Side-chain changes in a minibinder against a D-cysteine desulfhydrase family protein

The target is a D-cysteine desulfhydrase family protein from Bacillota. Its site consists of loops rich in glycine, serine and threonine, bordered by charged side chains and nonpolar patches.

The target sequence is: MKLENLKKIETGMYKTPIHKLENLSKKYGINIYIKRDDMTGYACGGNKLRKLDYLLKDALDHDCTVLLTYGGPQTNHGRLTAAVAARFGLKCGIIMDGPAPEKATGNLILDKMMGADLFFMDDTSFRNQPSEVRKSKYKELVKKTTDEVVSMYEKQNEKVYLIPIGGSSPVGTAGYVTTAGEIKDQLEEMNIKMDYVFTGFGSVGTYGGLYLGAKYFDAGFTPVGISVSHKDEEEMREKVELIEETNKFLGLDVNVSADDMWIEDGYVGISYNVPDPVTREYMYMMAREEAIILDPCYTGKVFRGMIEMIQKGLISKDKNVMLLHTGGIPGIFSEGHENAMQGELWGNKQVEFKL

The starting binder, 81 residues long, is: MFNIDEGLKEFFDEALERFRKRVEPGIEPKSVAVFSFDDTDGDDTIRQATLFYEVDGEIKFIGYELNVIKDKFVFLDEGTL

Predicted starting complex, target first:
């Protein structure tokens, strides 16, 4: 397959803005830019719409009438799948990890507003068992749930497009390969040389696409990945292999090497692993300096990583850096994150005036 | 008592058990943060817990993570605020 032969339907509002963060640039003495993939427009936006451009086209080419996907209860991918389904007249199902929460928050509310069907995989009966048993029973639960949900839709005369658990695919990664080209074109129009583009690292989709695309389009920037969860050596090897598989699948013919992938894992769990006071301080700084809202699980960690790397001298102050804002904002209104922010932002009695 | 989403209770119970084995006997968390999110690009469901406790007037924390898909439970970090 070649990238130029891979068809898509634009599910977001592109091109998203690139603009300078003037107050933060002054504060840190370095040119800091932001790419606004949070402004992809629909359903609060986010990076997953670029993946869904290709997945939607593939679903429609196979005459599918339902998009069925997986995630946790606060999945941004699930939310944006529901948005694409709603806009293009498809049904959406989301198979979710864990029992149904008593109260919907954050992304769950948006999923229901857009009419998505939610299916909860209640694993409570085997959580206390040994790991090997839990893994086997979890796989069985996923298969059982998937088969039953697909059967339910097929009885309604629907045709299901299944987006597999684990979600990253060479097809979906094409969205961020082409985004590297979009960034290159915008930077040329702005007459700016960008040295580093900072993004969350979890798998191939966003980071891997920018890595491949920067090489393929000769875009002139180096993507820097900030891990948002723990990854061991085997997991890292698997992700590098998936990037090379994607390179071959899309016919990009670029050189893939772990040696030129800049990925930082110091901002996941050594000091932070949860919406914690320091990551939230960076979120509040971005809000107060630039009126841009980040999230504590993805963009907050990436922003902290970028700033601390600048302050540690890992990024020379004569460089231009860009934060990729991948969205994720609705998750801040989930119960855990919202409660933490309430204590920090609403802890004292408010100032009131009365007649 | 901590208000934990029902879907996260068993993850939190394991985190609490590991916390109790790591700290001096009798020390309990004063507050907790427990949540779930998808890893970047939606590949994995991640659950994280931070348990905050006090020793000699200092607030300390311990963090744990579970990758639900890979069934991998890890110690993330500890420190003093």
């Amino acid at each position: 397959m070649k990238l130029e032969n891979l068809k898509k339907i634009e599910t977001g509002m592109y091109k998203t803005p690139i603009h300078k963060l003037e107050n933060l640039s002054k504060k840190y003495g370095i040119n800091i830019y932001i790419k606004r993939d949070d402004m992809t427009g629909y359903a609060c936006g986010g990076n997953k719409l670029r993946k869904l451009d290709y997945l939607l086209k593939d679903a429609l080419d196979h005459d599918c009438t339902v998009l069925l996907t997986y995630g946790g209860p606060q999945t941004n991918h699930g939310r944006l799948t529901a948005a694409v389904a709603a806009r293009f007249g498809l049904k959406c199902g989301i198979i979710m990890d864990g029992p149904a929460p008593e109260k919907a928050t954050g992304n769950l509310i948006l999923d229901k507003m857009m009419g998505a069907d939610l299916f909860f995989m209640d694993d409570t009966s085997f959580r206390n068992q040994p790991s090997e048993v839990r893994k086997s029973k979890y796989k069985e639960l996923v298969k059982k749930t998937t088969d039953e949900v697909v059967s339910m839709y097929e009885k309604q005369n629907e045709k299901v497009y299944l987006i597999p658990i684990g979600g990253s695919s060479p097809v979906g990664t094409a969205g961020y390969v082409t985004t590297a080209g979009e960034i290159k074109d915008q930077l040329e129009e702005m007459n700016i040389k960008m040295d580093y583009v900072f993004t969350g690292f979890g798998s191939v989709g966003t980071y891997g696409g920018l890595y491949l695309g920067a090489k393929y389009f000769d875009a002139g920037f180096t993507p820097v990945g900030i891990s948002v969860s723990h990854k061991d050596e085997e997991e890292m090897r698997e992700k590098v292999e998936l990037i090379e598989e994607t390179n071959k699948f899309l016919g990009l013919d670029v050189n893939v090497s772990a040696d030129d992938m800049w990925i930082e894992d110091g901002y996941v769990g050594i000091s932070y692993n949860v919406p914690d006071p320091v990551t939230r301080e960076y979120m509040y700084m971005m809000a107060r300096e630039e009126a841009i809202i980040l999230d504590p699980c993805y963009t907050g960690k990436v922003f902290r990583g970028m700033i601390e790397m600048i302050q540690k001298g890992l990024i020379s102050k004569d460089k231009n850096v860009m934060l990729l804002h991948t969205g994720g904002i609705p998750g801040i209104f989930s119960e855990g994150h919202e409660n933490a922010m309430q204590g920090e932002l609403w802890g004292n009695k408010q100032v009131e005036f009365k007649l | 008592m901590f208000n934990i989403d029902e879907g996260l209770k068993e993850f939190f119970d394991e985190a609490l058990e590991r916390f109790r084995k790591r700290v001096e006997p009798g020390i309990e968390p004063k507050s907790v943060a427990v949540f779930s999110f998808d890893d970047t690009d939606g590949d994995d469901t991640i659950r994280q817990a931070t348990l905050f406790y006090e020793v000699d007037g200092e607030i300390k924390f311990i963090g744990y993570e579970l990758n639900v898909i890979k069934d991998k439970f890890v110690f993330l970090d500890e420190g003093t605020l």

All structures here, and all gains, losses and ties, are computed rather than measured.

The first mutant is Lys72His, in the binder's fourth strand, where the lysine forms salt bridges with target Asp232 and Glu235. The mutation is predicted to be damaging, and the starting design stays. The mutant cannot be placed reliably on the target. Histidine is shorter and mostly uncharged, so losing the salt bridges may matter in this version of the binder.

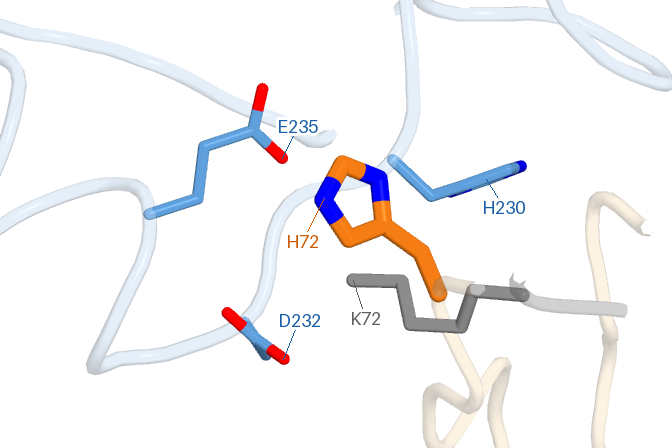
Lys72His near target His230, Asp232 and Glu235, with the old side chain gray, the new one orange and target residues blue. Here and below, any dashes link polar atoms that lie close in one sampled model; the description keeps to bonds found in a majority of the models.

The next mutant pairs Glu10Phe, in the first helix, with Thr45Ile, in the second strand. Binder Glu10 rests against target Arg127, while Thr45 hydrogen-bonds to target Asp97. The pair comes out ahead in the prediction and is carried forward. Phe10 lies against target Arg127 and Asn128, and Ile45 against target Gly71 and Asp97. Salt bridges also appear from binder Glu6 and Arg47 to target Arg127 and Asp97, respectively. Broader packing may outweigh the lost hydrogen bond, although neither mutation can be credited alone.

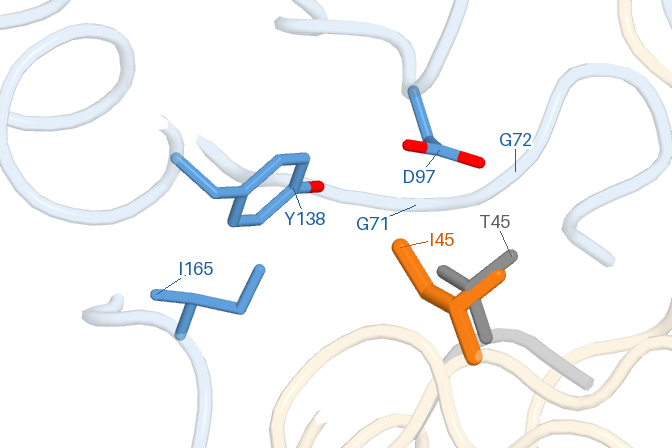
Thr45Ile with target Gly71, Asp97, Tyr138 and Ile165.

Ala33Glu changes a first-strand residue that has no lasting contact with the target. The modelled interaction gets stronger, and this becomes the best design so far. Glu33 forms a salt bridge with target Arg280, which alanine cannot do. That attraction apparently outweighs the cost of approaching the negative charge of target Asp276.

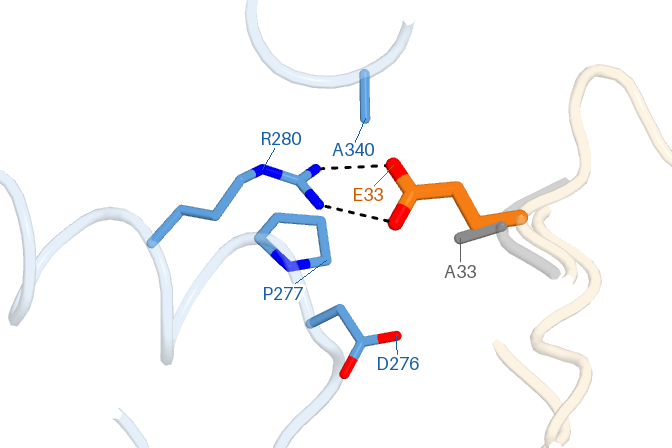
Ala33Glu with target Asp276, Pro277 and Arg280.

In the first helix, Glu6Asn replaces a side chain that leans on target Pro99. The mutation is predicted to be tolerated, but it offers no gain and is not kept. The shorter asparagine only grazes the proline, suggesting that this packing contributes little.

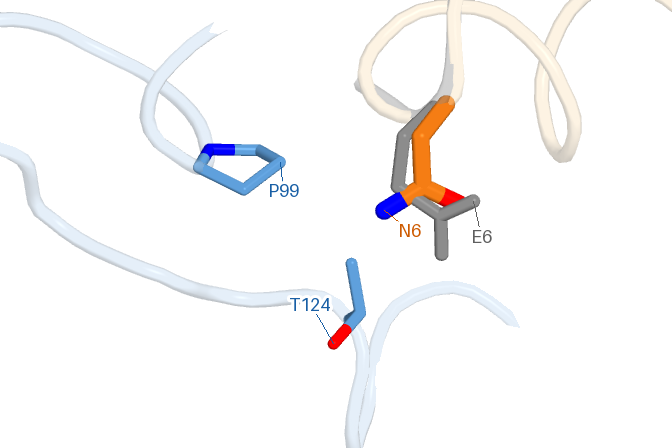
Glu6Asn beside target Pro99 and Thr124.

Leu76Thr alters the fourth strand, where the leucine touches target Ile270 and its backbone hydrogen-bonds to target Ser271. The mutant comes out far behind in the prediction, so leucine stays. No dependable bound arrangement emerges. Threonine is smaller, more polar and branched close to the backbone, and may be unable to supply the nonpolar contact that seats this strand.

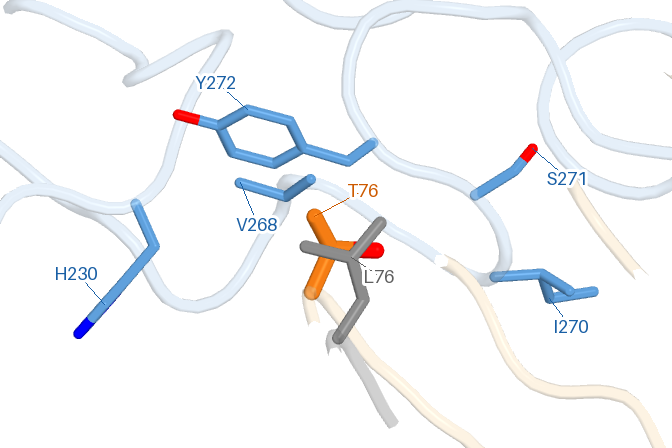
Leu76Thr with target Ile270, Ser271 and Tyr272.

Phe52Val and Val68Met are made together. Phe52, in the binder's second strand, covers target Pro275 and Pro277, and loop residue Val68 meets target Tyr138. The mutant underperforms in silico and is dropped. Val52 makes no persistent contact, Met68 only brushes target Asp97 and Asp123, and binder Leu81 leaves target Pro275. Both mutated positions lose nonpolar packing, so either could be responsible.

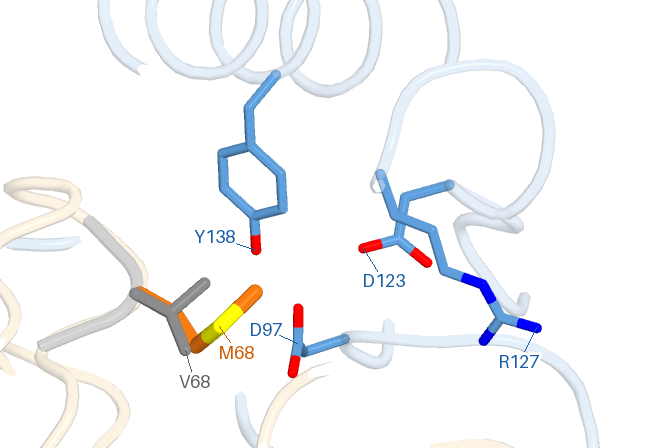
Val68Met with target Asp97, Asp123 and Tyr138.

Phe35Tyr adds a hydroxyl to a first-strand ring lying against target Asp276, Gly336 and His337. The modelled interaction is essentially unchanged, and phenylalanine is retained. Tyrosine preserves the packing and adds a hydrogen bond to target Arg280. Such a bond may do little more than replace those that both groups would make with water.

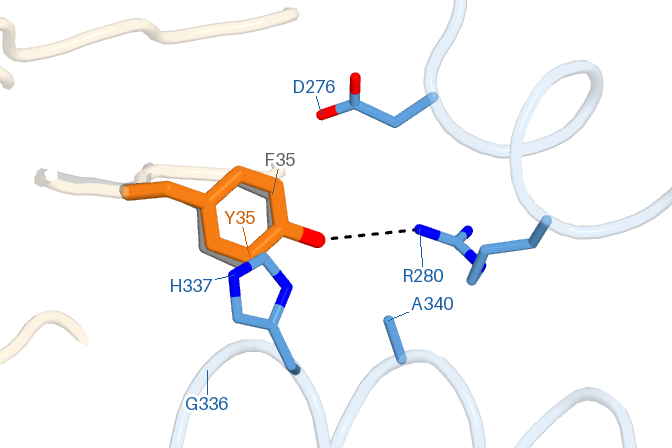
Phe35Tyr with target Asp276, Arg280, Gly336 and His337.

Another mutant combines Glu6Lys with Arg47Lys. Binder Glu6 touches target Pro99, while Arg47, in the second strand, pairs with target Asp97 but sits near the positive charge of target Arg127. The combination is predicted to be advantageous, and both lysines join the best design so far. Lys6 keeps the proline contact and hydrogen-bonds to the backbone of target Ala100. Lys47 holds the salt bridge without the close approach to target Arg127, and binder Leu76 gains contact with target Val274. The new bond, the reduced repulsion or both could account for the gain.

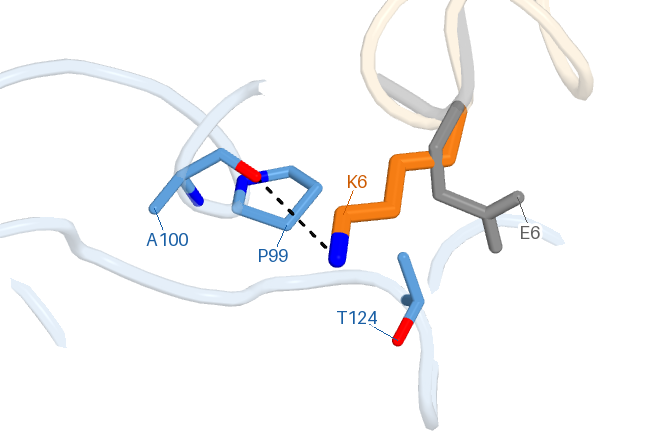
Glu6Lys beside target Pro99, Ala100 and Thr124.

Gln48Leu is paired with Lys70Asp. In the binder's second strand, Gln48 hydrogen-bonds to target Lys301 and the backbone of target Val228. Loop residue Lys70 forms a salt bridge with target Glu235, close to target Lys239. The mutant comes out level in the prediction and is not adopted. Leu48 trades the hydrogen bonds for packing against target Val274, while Asp70 puts a negative charge beside target Glu235. The contacts do not readily explain the tie, though opposing effects may cancel.

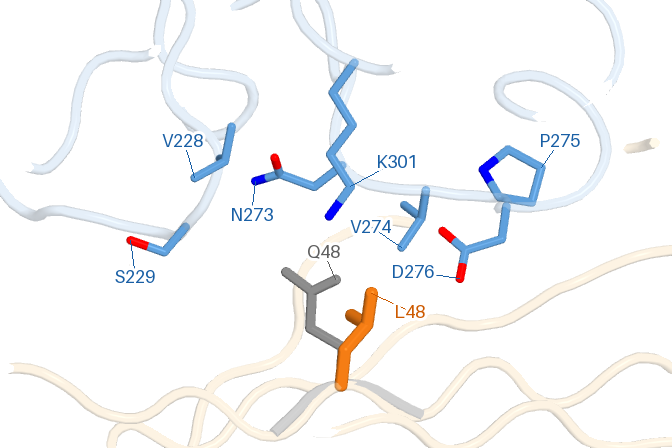
Gln48Leu with target Val228, Val274 and Lys301.

Phe37Leu and Ile69Tyr change two nonpolar contacts. Phe37, in the first strand, nestles against target Val228, Cys297 and Tyr298, and loop residue Ile69 touches target Ile165. The modelled interaction gets weaker, and neither mutation is kept. Tyr69 adds contact with target Tyr138, but Leu37 no longer reaches target Tyr298. Binder Asp38 and Asp39 also lose their respective hydrogen bonds to target Gly72 and Ser229. One interpretation is that the phenyl ring helps position the aspartates that follow it.

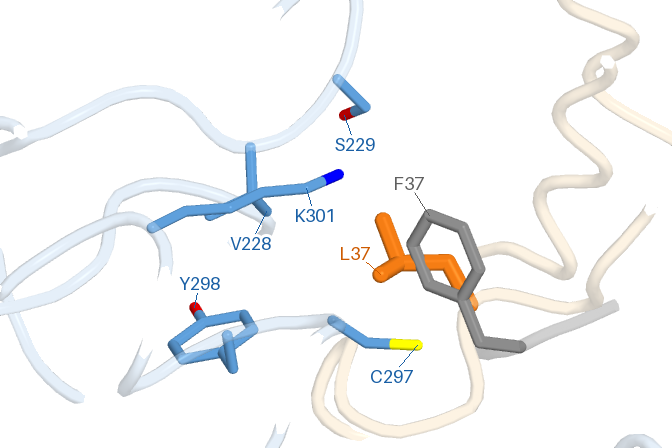
Phe37Leu with target Val228, Cys297 and Tyr298.

Phe10Ala removes the helix ring that lies against target Arg127 and Asn128. It is predicted to be tolerated, with no advantage, so Phe10 remains. Alanine still touches target Arg127, and binder Glu14 gains a salt bridge with target Arg134. The ring seems dispensable here, which hints that Ile45 mattered more in the earlier pair, although the new bridge could be masking a loss.

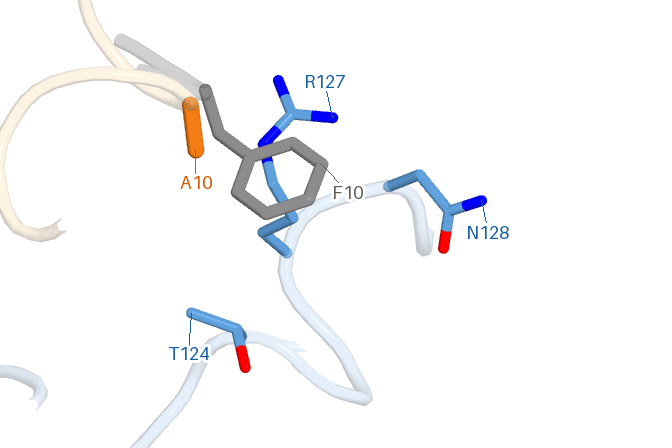
Phe10Ala beside target Thr124, Arg127 and Asn128.

Asp38Trp replaces a first-strand aspartate that fits against target Gly71 and hydrogen-bonds to target Thr75 and the backbone of target Gly72. The mutant comes out behind in the prediction and is set aside. Tryptophan contacts target Tyr70, Gly71, Thr75 and Ile165 and keeps a backbone bond to target Tyr298, but the aspartate's side-chain hydrogen bonds are gone. Binder Thr40 and Ile45 also lose some packing. This recess probably suits a small hydrogen-bond acceptor better than a bulky ring.

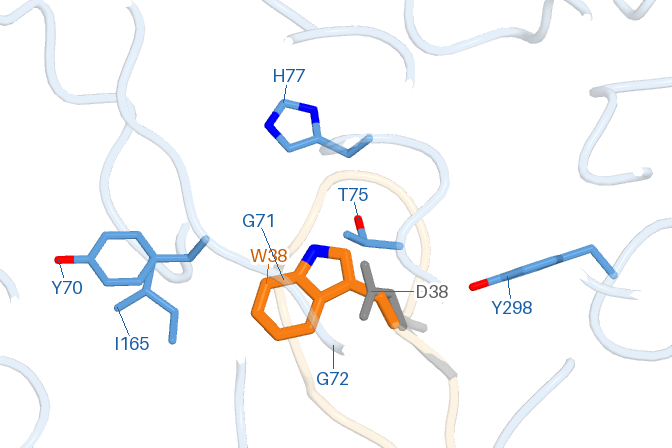
Asp38Trp with target Tyr70, Gly71, Gly72, Thr75 and Ile165.

In the third strand, Glu65Ile changes a residue that runs along target Ser229 and His230 and hydrogen-bonds to the histidine's backbone. The mutation is predicted to be damaging, and glutamate stays. Isoleucine scarcely reaches target Ser229, and binder Gln48 loses its bond to target Val228. The position appears to need reach and a polar tip, both of which isoleucine lacks.

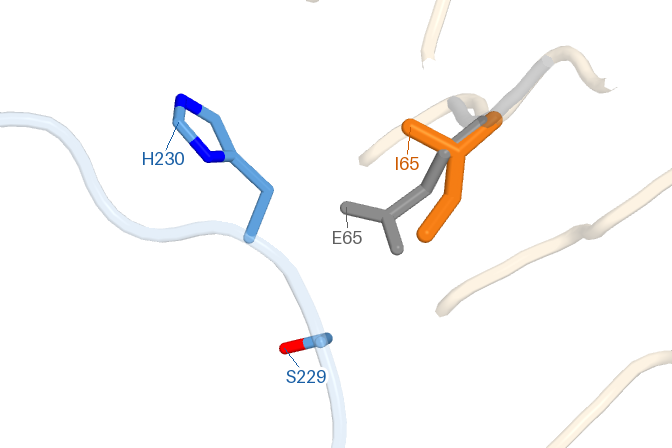
Glu65Ile beside target Ser229 and His230.

Phe37Ile is combined with Asp41Thr. Binder Phe37 contacts target Val228, Cys297 and Tyr298, while loop residue Asp41 hydrogen-bonds to the target backbone at Ser203 and Thr206 and to the latter's hydroxyl. The mutant underperforms in silico and is discarded. Ile37 loses target Val228, and Thr41 merely skims target Lys51, Gly167 and Ser168. Binder Asp38 and Asp39 lose hydrogen bonds too. Backbone amides in glycine-rich loops often cradle anions, so removing the carboxylate is a plausible cause, but its effect cannot be separated from that of losing the ring.

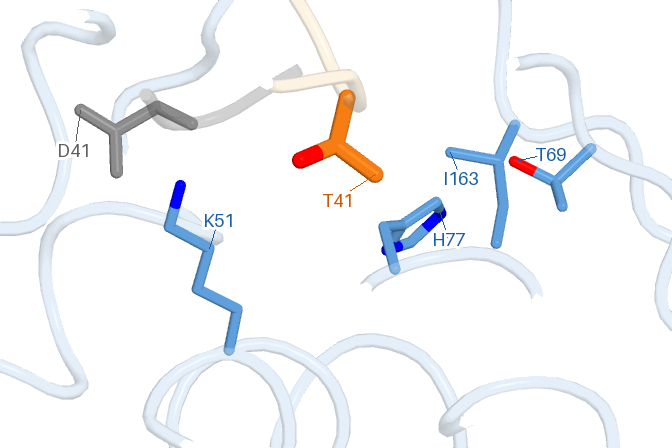
Asp41Thr, with the old binder overlaid on the new pose, near target Lys51, Thr69, His77 and Ile163.

Phe10Tyr is made together with Lys72His. Binder Phe10 lies on target Arg127 and Asn128, and Lys72 bridges target Asp232 and Glu235. The mutant performs about as well in silico as the best design so far, which stays in place. Tyr10 retains the arginine contact, His72 has no stable partner, and binder Asp41 gains contacts with target Lys48 and Lys51. Lys72His alone sets the starting design back, so its cost seems to depend on context. The mutations accumulated since then, or the tyrosine, may compensate.

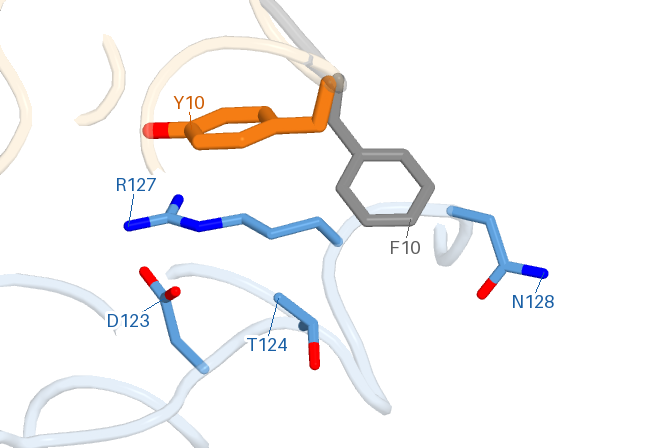
Phe10Tyr with target Asp123, Arg127 and Asn128.

Thr50Pro and Ile69Trp replace a second-strand contact with target Val274 and a loop contact with target Ile165, respectively. The modelled interaction gets much weaker, and both are rejected. The binder's placement is too uncertain for contacts to be read. Proline lacks the amide hydrogen used in strand pairing and may distort the sheet, while tryptophan may crowd the loop.

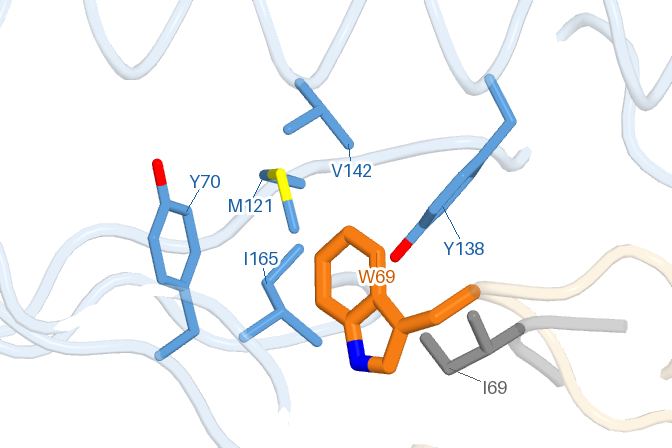
Ile69Trp with target Tyr70, Met121, Tyr138 and Ile165.

Ile45Gln is paired with Leu66Ile. Binder Ile45 sits against target Gly71 and Asp97, whereas Leu66, in the third strand, has no regular contact with the target. The pair is predicted to be severely damaging and is not kept. With no trustworthy model of the complex, the cause remains open. Glutamine might spoil the packing at position 45, or the altered branching at position 66 might disturb the binder's own fold.

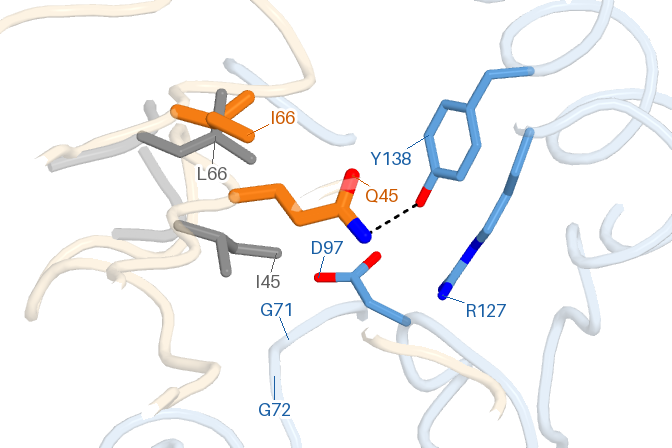
Ile45Gln and Leu66Ile with target Gly71, Gly72, Asp97 and Tyr138.

The best design overall carries Glu6Lys, Glu10Phe, Ala33Glu, Thr45Ile and Arg47Lys. It comes out far ahead of the starting design in the prediction, and its interface is modelled with confidence.

Its sequence is: MFNIDKGLKFFFDEALERFRKRVEPGIEPKSVEVFSFDDTDGDDIIKQATLFYEVDGEIKFIGYELNVIKDKFVFLDEGTL

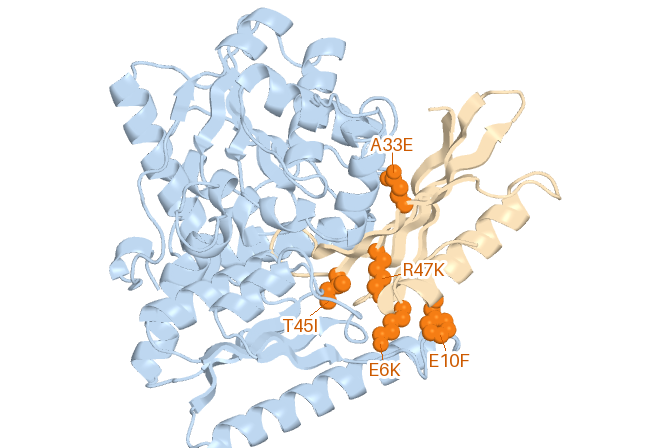
The whole final complex, with the target pale blue, the binder pale orange and side chains that differ from the start as orange spheres.

The predictions favor a binder that presents small acidic and polar side chains to the target's glycine-rich loops. Binder Asp38, Asp39, Thr40, Asp41 and Asp43 form this central segment, and mutants replacing Asp38 or, alongside Phe37, Asp41 fall behind. Nearby, they favor a long hydrogen-bond acceptor at binder position 65 and leucine at 76. An aromatic ring at 37 and nonpolar side chains at 45, 52, 68 and 69 also appear useful, though that evidence comes from paired mutations.

Around the edge, the predictions favor complementary charges: binder Glu33 facing target Arg280, and binder Lys47 facing target Asp97, accompanied by Lys6 in the helix. Binder Lys72 suits target Asp232 and Glu235, but is not needed in every background. Binder positions 6, 10 and 35 allow some variation, as do 48 and 70 when changed together. The changes to avoid are bulk in place of a central aspartate, smaller side chains at the nonpolar contacts made by positions 37, 52 and 76, and probably proline within the second strand.